Our target was a DUF4259 domain-containing protein from Amycolatopsis, and we began with a 66-residue minibinder of three helices.

Here is the target: MTVPDREQVARTWTELISGAITRSAAHAWAVRWVEDEPERVTDPMTGSALLHLHGFDQACTADGLVGPGASTDWLHSEADIAAAFTHWQTATAEFDRNPAGYRAKARERALELLREERAGGGQSS

And here is the starting design: MRRRRFRTFLRTFRDNLFKQADLDEEEFEALFEAFAEAAEQTEAGGGTERGFAAVFFALYDKILPR

In silico complex, binder last:
Amino acid sequence: MTVPDREQVARTWTELISGAITRSAAHAWAVRWVEDEPERVTDPMTGSALLHLHGFDQACTADGLVGPGASTDWLHSEADIAAAFTHWQTATAEFDRNPAGYRAKARERALELLREERAGGGQSS
Amino acid sequence: MRRRRFRTFLRTFRDNLFKQADLDEEEFEALFEAFAEAAEQTEAGGGTERGFAAVFFALYDKILPR
């Protein structure tokens, strides 16, 4: 079928926020594009939206038992889902405005994090 | 849950970070290993599928521009 575009992922994310679809439904819709046919998703911003929608049904149980939808402590709250959407919208706008600058900033952040981890963890490992 | 599907998810996430942040496989793996050790201490008690998922979303949120 057709590869989702940015409008479709934004619509699905909005429907999840509003409660029109469940976390399980968002996951089921995204799974094809994250697990089965990821190579067809060439737009990195669409790809990151799909990765988010794929993961919002992850749960943390206090007793360590696993079971989506049981007595659910979600890994991401409803507020987290909405905040992630706002972040994705802002990131998408910046990616479109200045793709080279976007990638450079993201890479600088990643390398900074890696340097921090090496400085903290470079001792006996 | 299923290890094969989790590895596919990991590869998709890694590839996406390469496209957005130019973070290669070795750099991704180094960051993942460092954060997986931290997740071992905080959530799922060491390297469980749930702990790894939390690590990936935390990395994504920290790396990508706002």
């Amino acid at each position: 079928m057709t590869v989702p575009d940015r409008e479709q992922v934004a619509r699905t994310w909005t429907e999840l926020i509003s409660g029109a679809i469940t976390r399980s439904a968002a996951h089921a819709w995204a799974v094809r594009w994250v697990e089965d046919e990821p190579e067809r998703v060439t737009d990195p911003m669409t790809g990151s939206a799909l990765l988010h929608l794929h993961g919002f049904d992850q749960a943390c149980t206090a007793d360590g038992l696993v079971g989506p939808g049981a007595s659910t402590d979600w890994l991401h709250s409803e507020a987290d889902i909405a905040a992630a959407f706002t972040h994705w919208q802002t990131a998408t706008a910046e990616f479109d405005r200045n793709p080279a600058g976007y990638r450079a900033k993201a890479r600088e952040r990643a390398l900074e994090l890696l340097r921090e981890e090496r400085a903290g963890g470079g001792q006996s490992s | 849950m299923r290890r094969r599907r989790f590895r596919t998810f990991l590869r998709t996430f890694r590839d996406n970070l390469f496209k957005q942040a130019d973070l290669d496989e070795e750099e991704f793996e180094a960051l993942f290993e460092a954060f997986a050790e931290a997740a071992e201490q905080t959530e799922a008690g060491g390297g469980t599928e749930r702990g790894f998922a939390a690590v990936f979303f935390a990395l994504y949120d920290k790396i990508l521009p706002r």

The structures and binding effects I'll describe may be plausible, but all were computed and none measured.

Along the binder's first helix, R5 formed a salt bridge with target E35, while F9, T12 and N16 gathered around target L51. Binder Q20 reached target P44, M45, S48 and Y102. The following loop and second helix lay along the target helix running from R103 to E117. The third helix set F57 and Y60 against target H52, and the tail reached target H87.

Each variant was made from the best design so far, which I'll call the parent, and only an improvement was carried forward.

## Q20→W + R50→I

Against the target, the Q20→W + R50→I variant was predicted to perform far worse than the parent. It could not be placed reliably. Binder Q20 had hydrogen-bonded to target S48, Y102 and the backbone of P44, whereas R50, on the binder's third helix, only grazed the surface. I suspect the bulky tryptophan, which cannot reproduce glutamine's bonds, though the swaps came together.

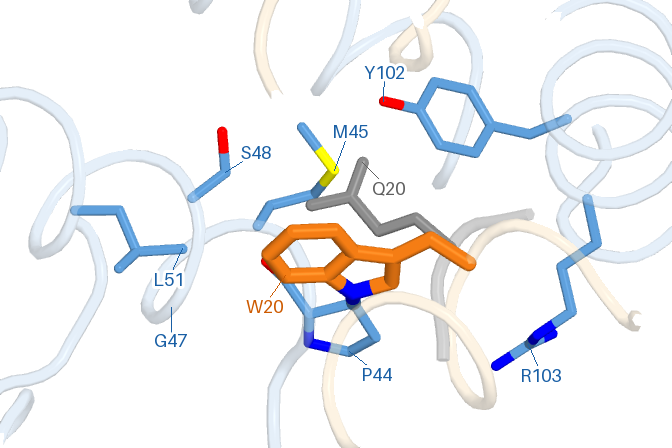
Q20→W near target P44, M45, S48 and Y102, with the old side chain gray, the new one orange and target residues blue. Each close-up shows one of several predicted models, with close polar atoms joined by dashes; the text follows the consensus of the predictions, so the two can differ.

## L64→V + P65→V

For L64→V + P65→V, the computed outcome was a loss against the parent. In the binder's tail, P65 had touched target Y102 and made a backbone hydrogen bond to target H87. V65 met H87 without that bond, and V64, like the leucine before it, hardly reached the target. Binder Q20 also lost its bond to target S48. Either valine could have been responsible.

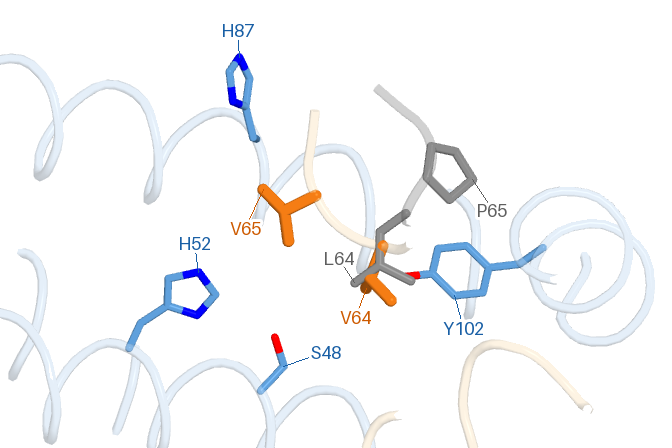
L64→V + P65→V near target S48, H52, H87 and Y102, with the old binder laid onto the new pose.

## L64→F

With L64→F, the binder was expected to hold the target more strongly. Leucine had only brushed target Y102 and A106, and phenylalanine rested against both. The larger ring probably filled space that leucine left open, outweighing the contacts lost at binder A53, A54 and P65. This variant became the parent.

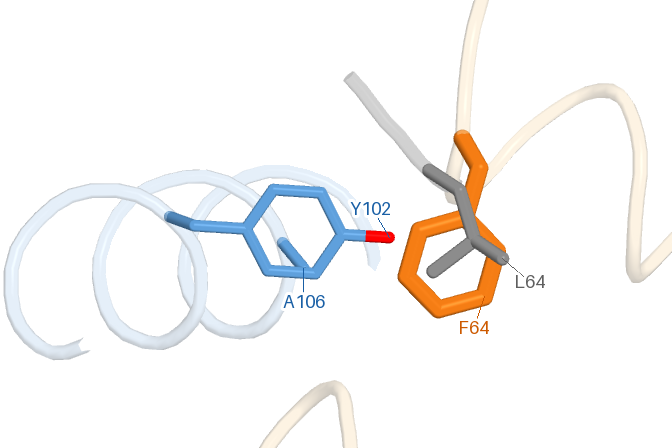
L64→F beside target Y102 and A106.

## F9→Y + F57→K

The pair F9→Y + F57→K fell far short of the parent in the predictions. No dependable complex emerged. Binder F9 had lain against target V34, L51 and H54, and binder F57 against target H52, G55 and H76. Burying a new hydroxyl or a charge is costly without a partner, so either swap might explain the result.

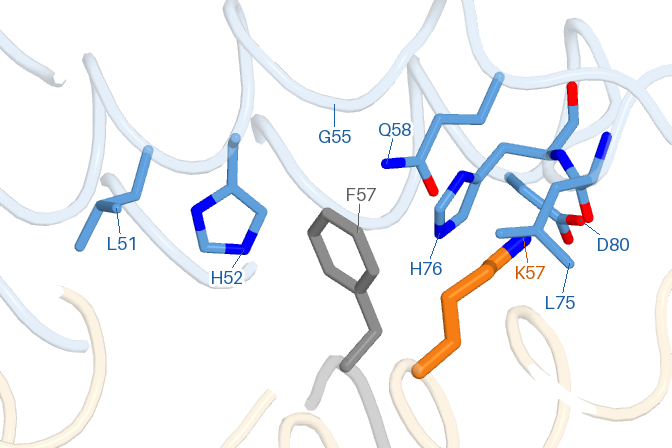
F57→K near target H52, G55 and H76, with the variant laid onto the parent's pose.

## Q20→G

Relative to the parent, Q20→G greatly weakened the modelled association. The binder had no convincing position. Glycine removed the side chain that linked target P44, S48 and Y102, and it may also have loosened the end of the first helix. Here the loss could be assigned to position 20 alone.

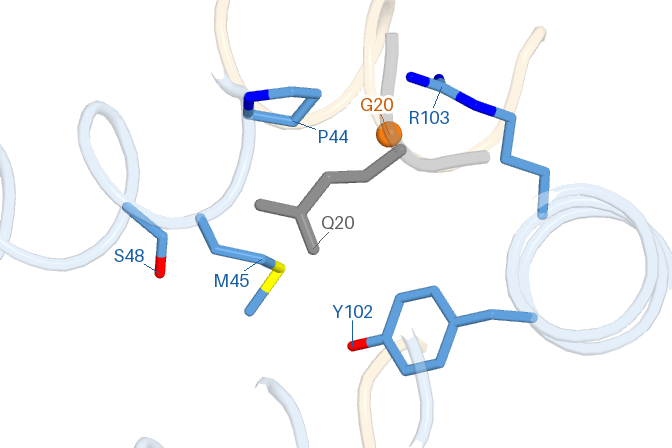
Q20→G among target P44, M45, S48 and Y102.

## D22→P

The verdict on D22→P was sharply reduced predicted binding. In the loop after the binder's first helix, D22 had made a salt bridge with target R103 and a backbone hydrogen bond to target R107. Proline has no charge and restricts the backbone, and either property could explain why no trustworthy arrangement was found.

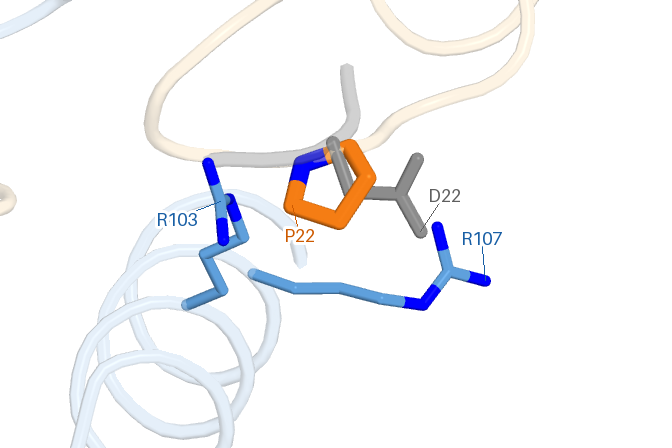
D22→P beside target R103 and R107.

## R50→M

The R50→M variant was computed to perform about on par with the parent. The arginine had touched target C60, while methionine made no lasting contact. Other contacts came and went, so this third-helix side chain apparently contributed little in that parent, which we kept.

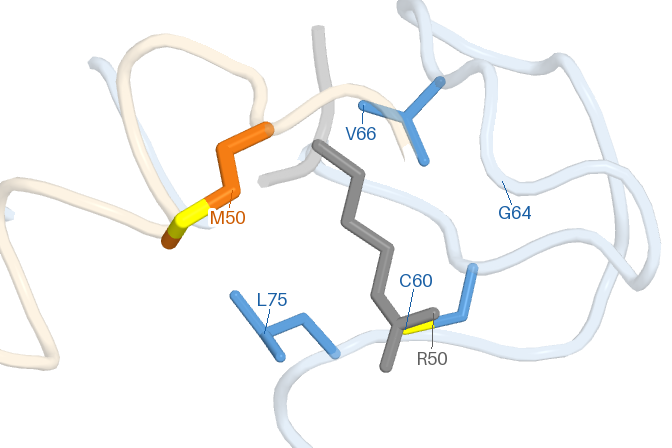
R50→M near target C60, G64, V66 and L75.

## N16→R

Compared with the parent, N16→R brought a large predicted loss. On the binder's first helix, N16 had hydrogen-bonded to the backbone of target P44 and nestled against target S48 and L51. The variant could not be positioned with confidence, perhaps because arginine was too long for a site that suited a short amide.

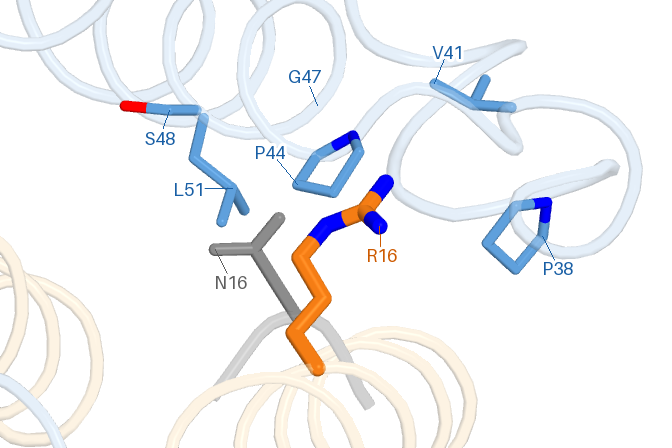
N16→R among target P38, P44, S48 and L51.

## L31→P

Given L31→P, the binder was expected to bind less strongly. From the second helix, leucine had covered target A110, L113 and L114. Proline kept L114 and reached target R118, but gave up the other two. It probably both covered this nonpolar patch less well and strained the helix.

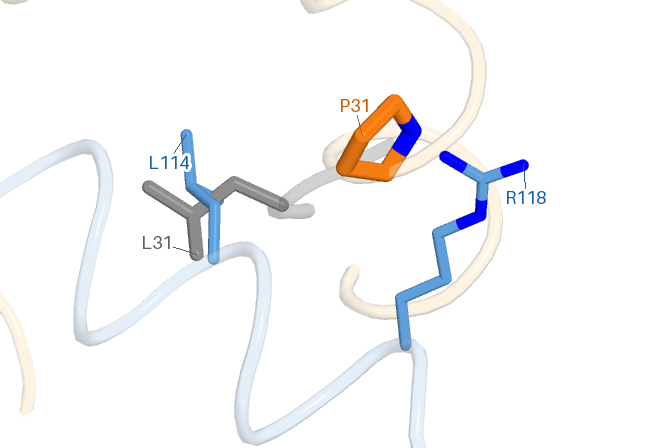
L31→P near target L114 and R118, with the old binder laid onto the new pose.

## F57→M + R66→Q

In predicted binding, F57→M + R66→Q roughly matched the parent. Methionine kept the contact with target H52 and exchanged G55 and H76 for L51, while binder Q66 still met target H87. The binder shifted, gaining contacts near target R107 and losing some at S48. A flexible nonpolar residue seemed acceptable at 57, but neither swap was kept.

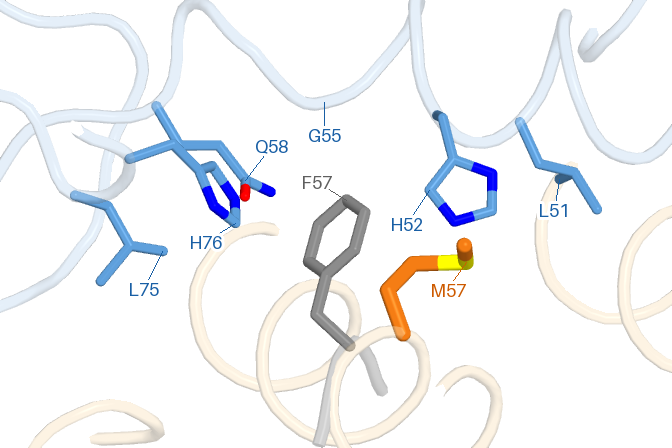
F57→M near target L51, H52, G55 and H76.

## L31→V + E49→D

Together, L31→V + E49→D weakened the computed association. Valine retained only target L114 from leucine's patch, and binder F35 lost touch with target E117. Position 49, on the third helix, made no persistent contact before or after, so the shorter side chain at 31 was the likelier cause, though it was not tested alone.

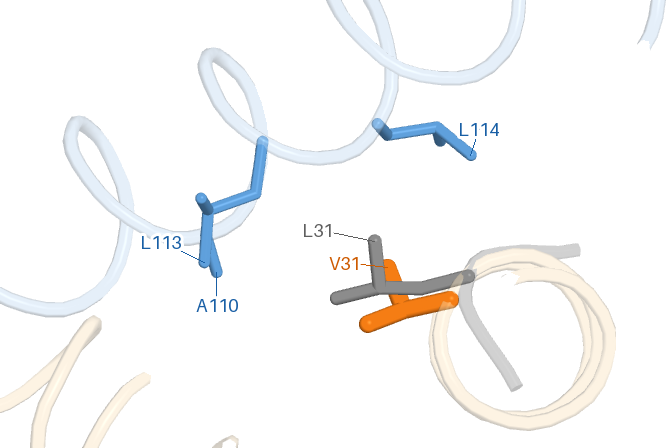
L31→V beside target A110, L113 and L114.

## R5→V

For R5→V, the modelled verdict was much poorer binding. Early in the first helix, arginine had paired with target E35 and hydrogen-bonded to target H27. Valine can do neither, and its branched side chain is also a poor fit for helices. With no reliable structure for the variant, those explanations could not be separated.

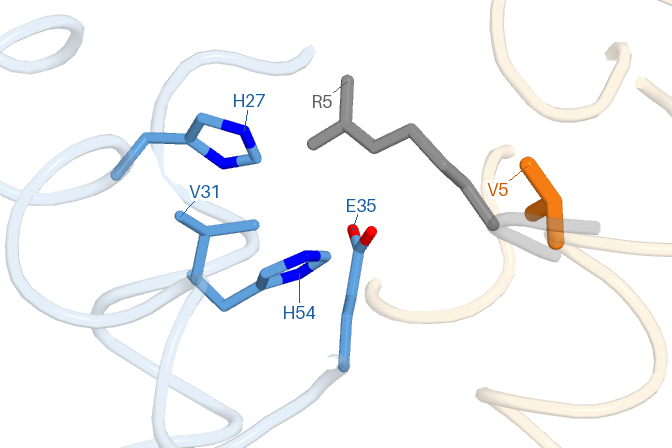
R5→V near target H27, V31, E35 and H54.

## F13→V

The F13→V variant was predicted to do about as well as the parent. This first-helix phenylalanine had only skimmed target L51, and valine sat more closely against it. Meanwhile, binder N16 and Q20 lost their contacts with target S48. The changes may have cancelled, and the parent stayed.

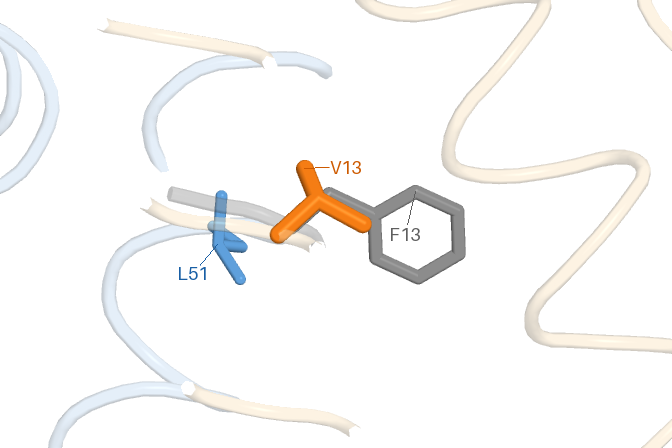
F13→V beside target L51.

## F9→T + Q20→G

The computed result of F9→T + Q20→G was a heavy loss. Again there was no credible placement. Threonine offered less nonpolar surface to target V34 and L51, but Q20→G had already caused a large loss alone, so we learned little about binder position 9.

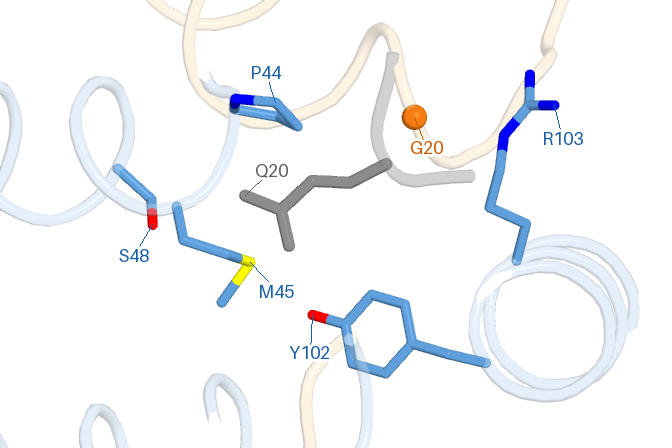
Q20→G near target P44, M45, S48 and Y102, with the variant laid onto the parent's pose.

## L31→E + F57→S

With L31→E + F57→S, the binder was expected to hold on less tightly. Both new residues found partners: E31 formed a salt bridge with target R118, and S57 a hydrogen bond with target H76. Those polar links apparently did not repay the packing lost around target L113, L114 and H52, although the share of each swap was unclear.

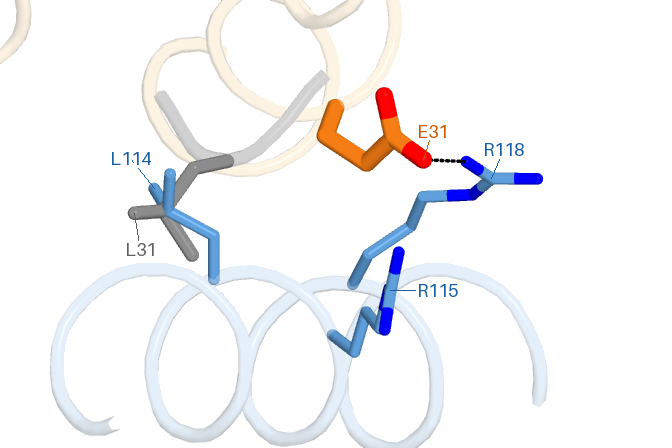
L31→E near target L114, R115 and R118, with the old binder laid onto the new pose.

## G45→Q

G45→Q came out about level with the parent in the predictions. This loop glycine had scarcely reached target D63, and glutamine found no steady partner, as one might expect at the edge of an interface. The swap was not kept.

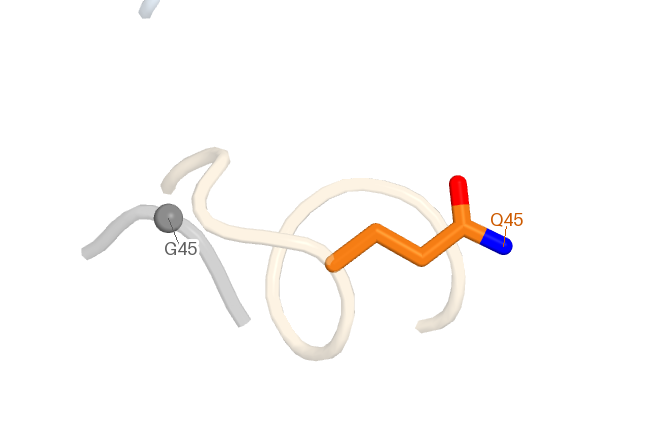
G45→Q, with the old binder laid onto the new pose and no target residue close enough to draw.

## L23→Y

L23→Y severely weakened the modelled association relative to the parent. In the binder's first loop, leucine had leaned on target A110. Tyrosine may have been too large or too polar there, but no dependable structure was available to show it.

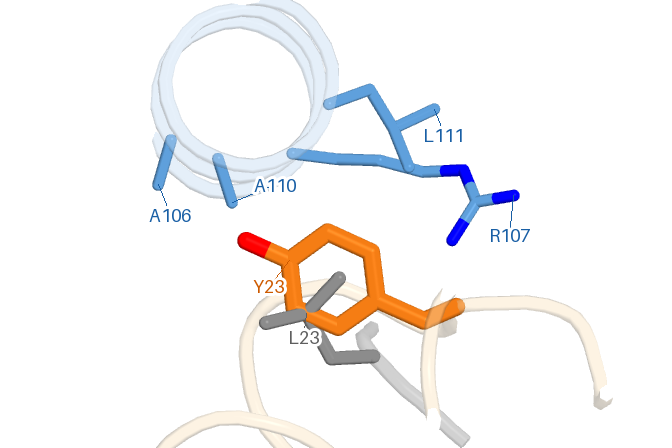
L23→Y near target A106, R107, A110 and L111, with the variant laid onto the parent's pose.

## R5→S + A53→E

The verdict on R5→S + A53→E was improved predicted binding. Serine gave up arginine's bonds to target H27 and E35. On the third helix, alanine had only grazed target Q58, whereas glutamate lay against Q58 and hydrogen-bonded to target H54. Binder T48 also gained a bond to the backbone of target V66, and binder P65 met target A91 and E94.

The new contacts may have compensated for the lost salt bridge, or serine may have been easier to accommodate than valine. Neither swap was tested alone, and both were kept.

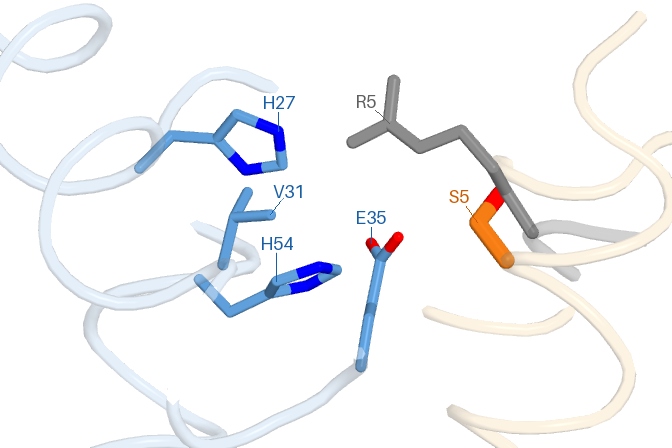
R5→S near target H27, V31, E35 and H54.

## What the predictions favored

The best design overall carried R5→S + A53→E + L64→F. It had a confidently modelled interface and was predicted to bind better than the start.

Here is its sequence: MRRRSFRTFLRTFRDNLFKQADLDEEEFEALFEAFAEAAEQTEAGGGTERGFEAVFFALYDKIFPR

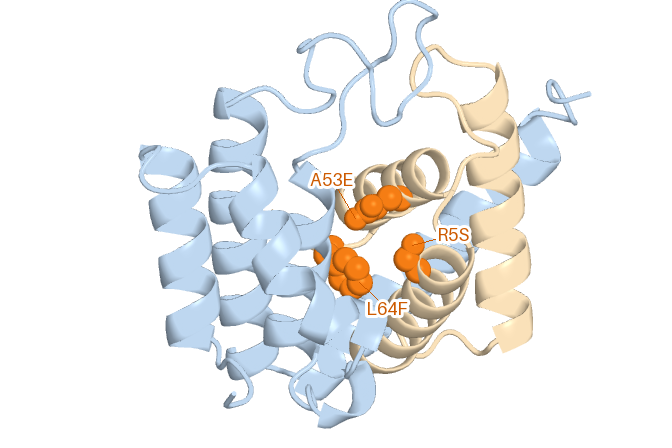
The final complex, with the target pale blue, the binder pale orange and the side chains of R5→S + A53→E + L64→F as orange spheres.

So what did this target want from a binder? The predictions favored amides at binder positions 16 and 20, bonding around target P44, and aspartate at 22, facing target R103. They favored leucines at 23 and 31 along the target's A110 to L114 patch, and phenylalanine at 64 against target Y102 and A106, the one gain traced to a single swap.

The evidence from paired swaps was softer. It supported phenylalanine or methionine at binder position 57, and glutamate at 53 together with serine at 5. Binder F9 was never changed alone, so keeping it was the cautious choice. Positions 13, 45 and 50 each tolerated a single swap.

The things to avoid in the binder were proline at 22 or 31, glycine at 20, valine at 5, the bulkier residues tried at 16 and 23, and probably any trade of broad nonpolar packing for an isolated polar bond.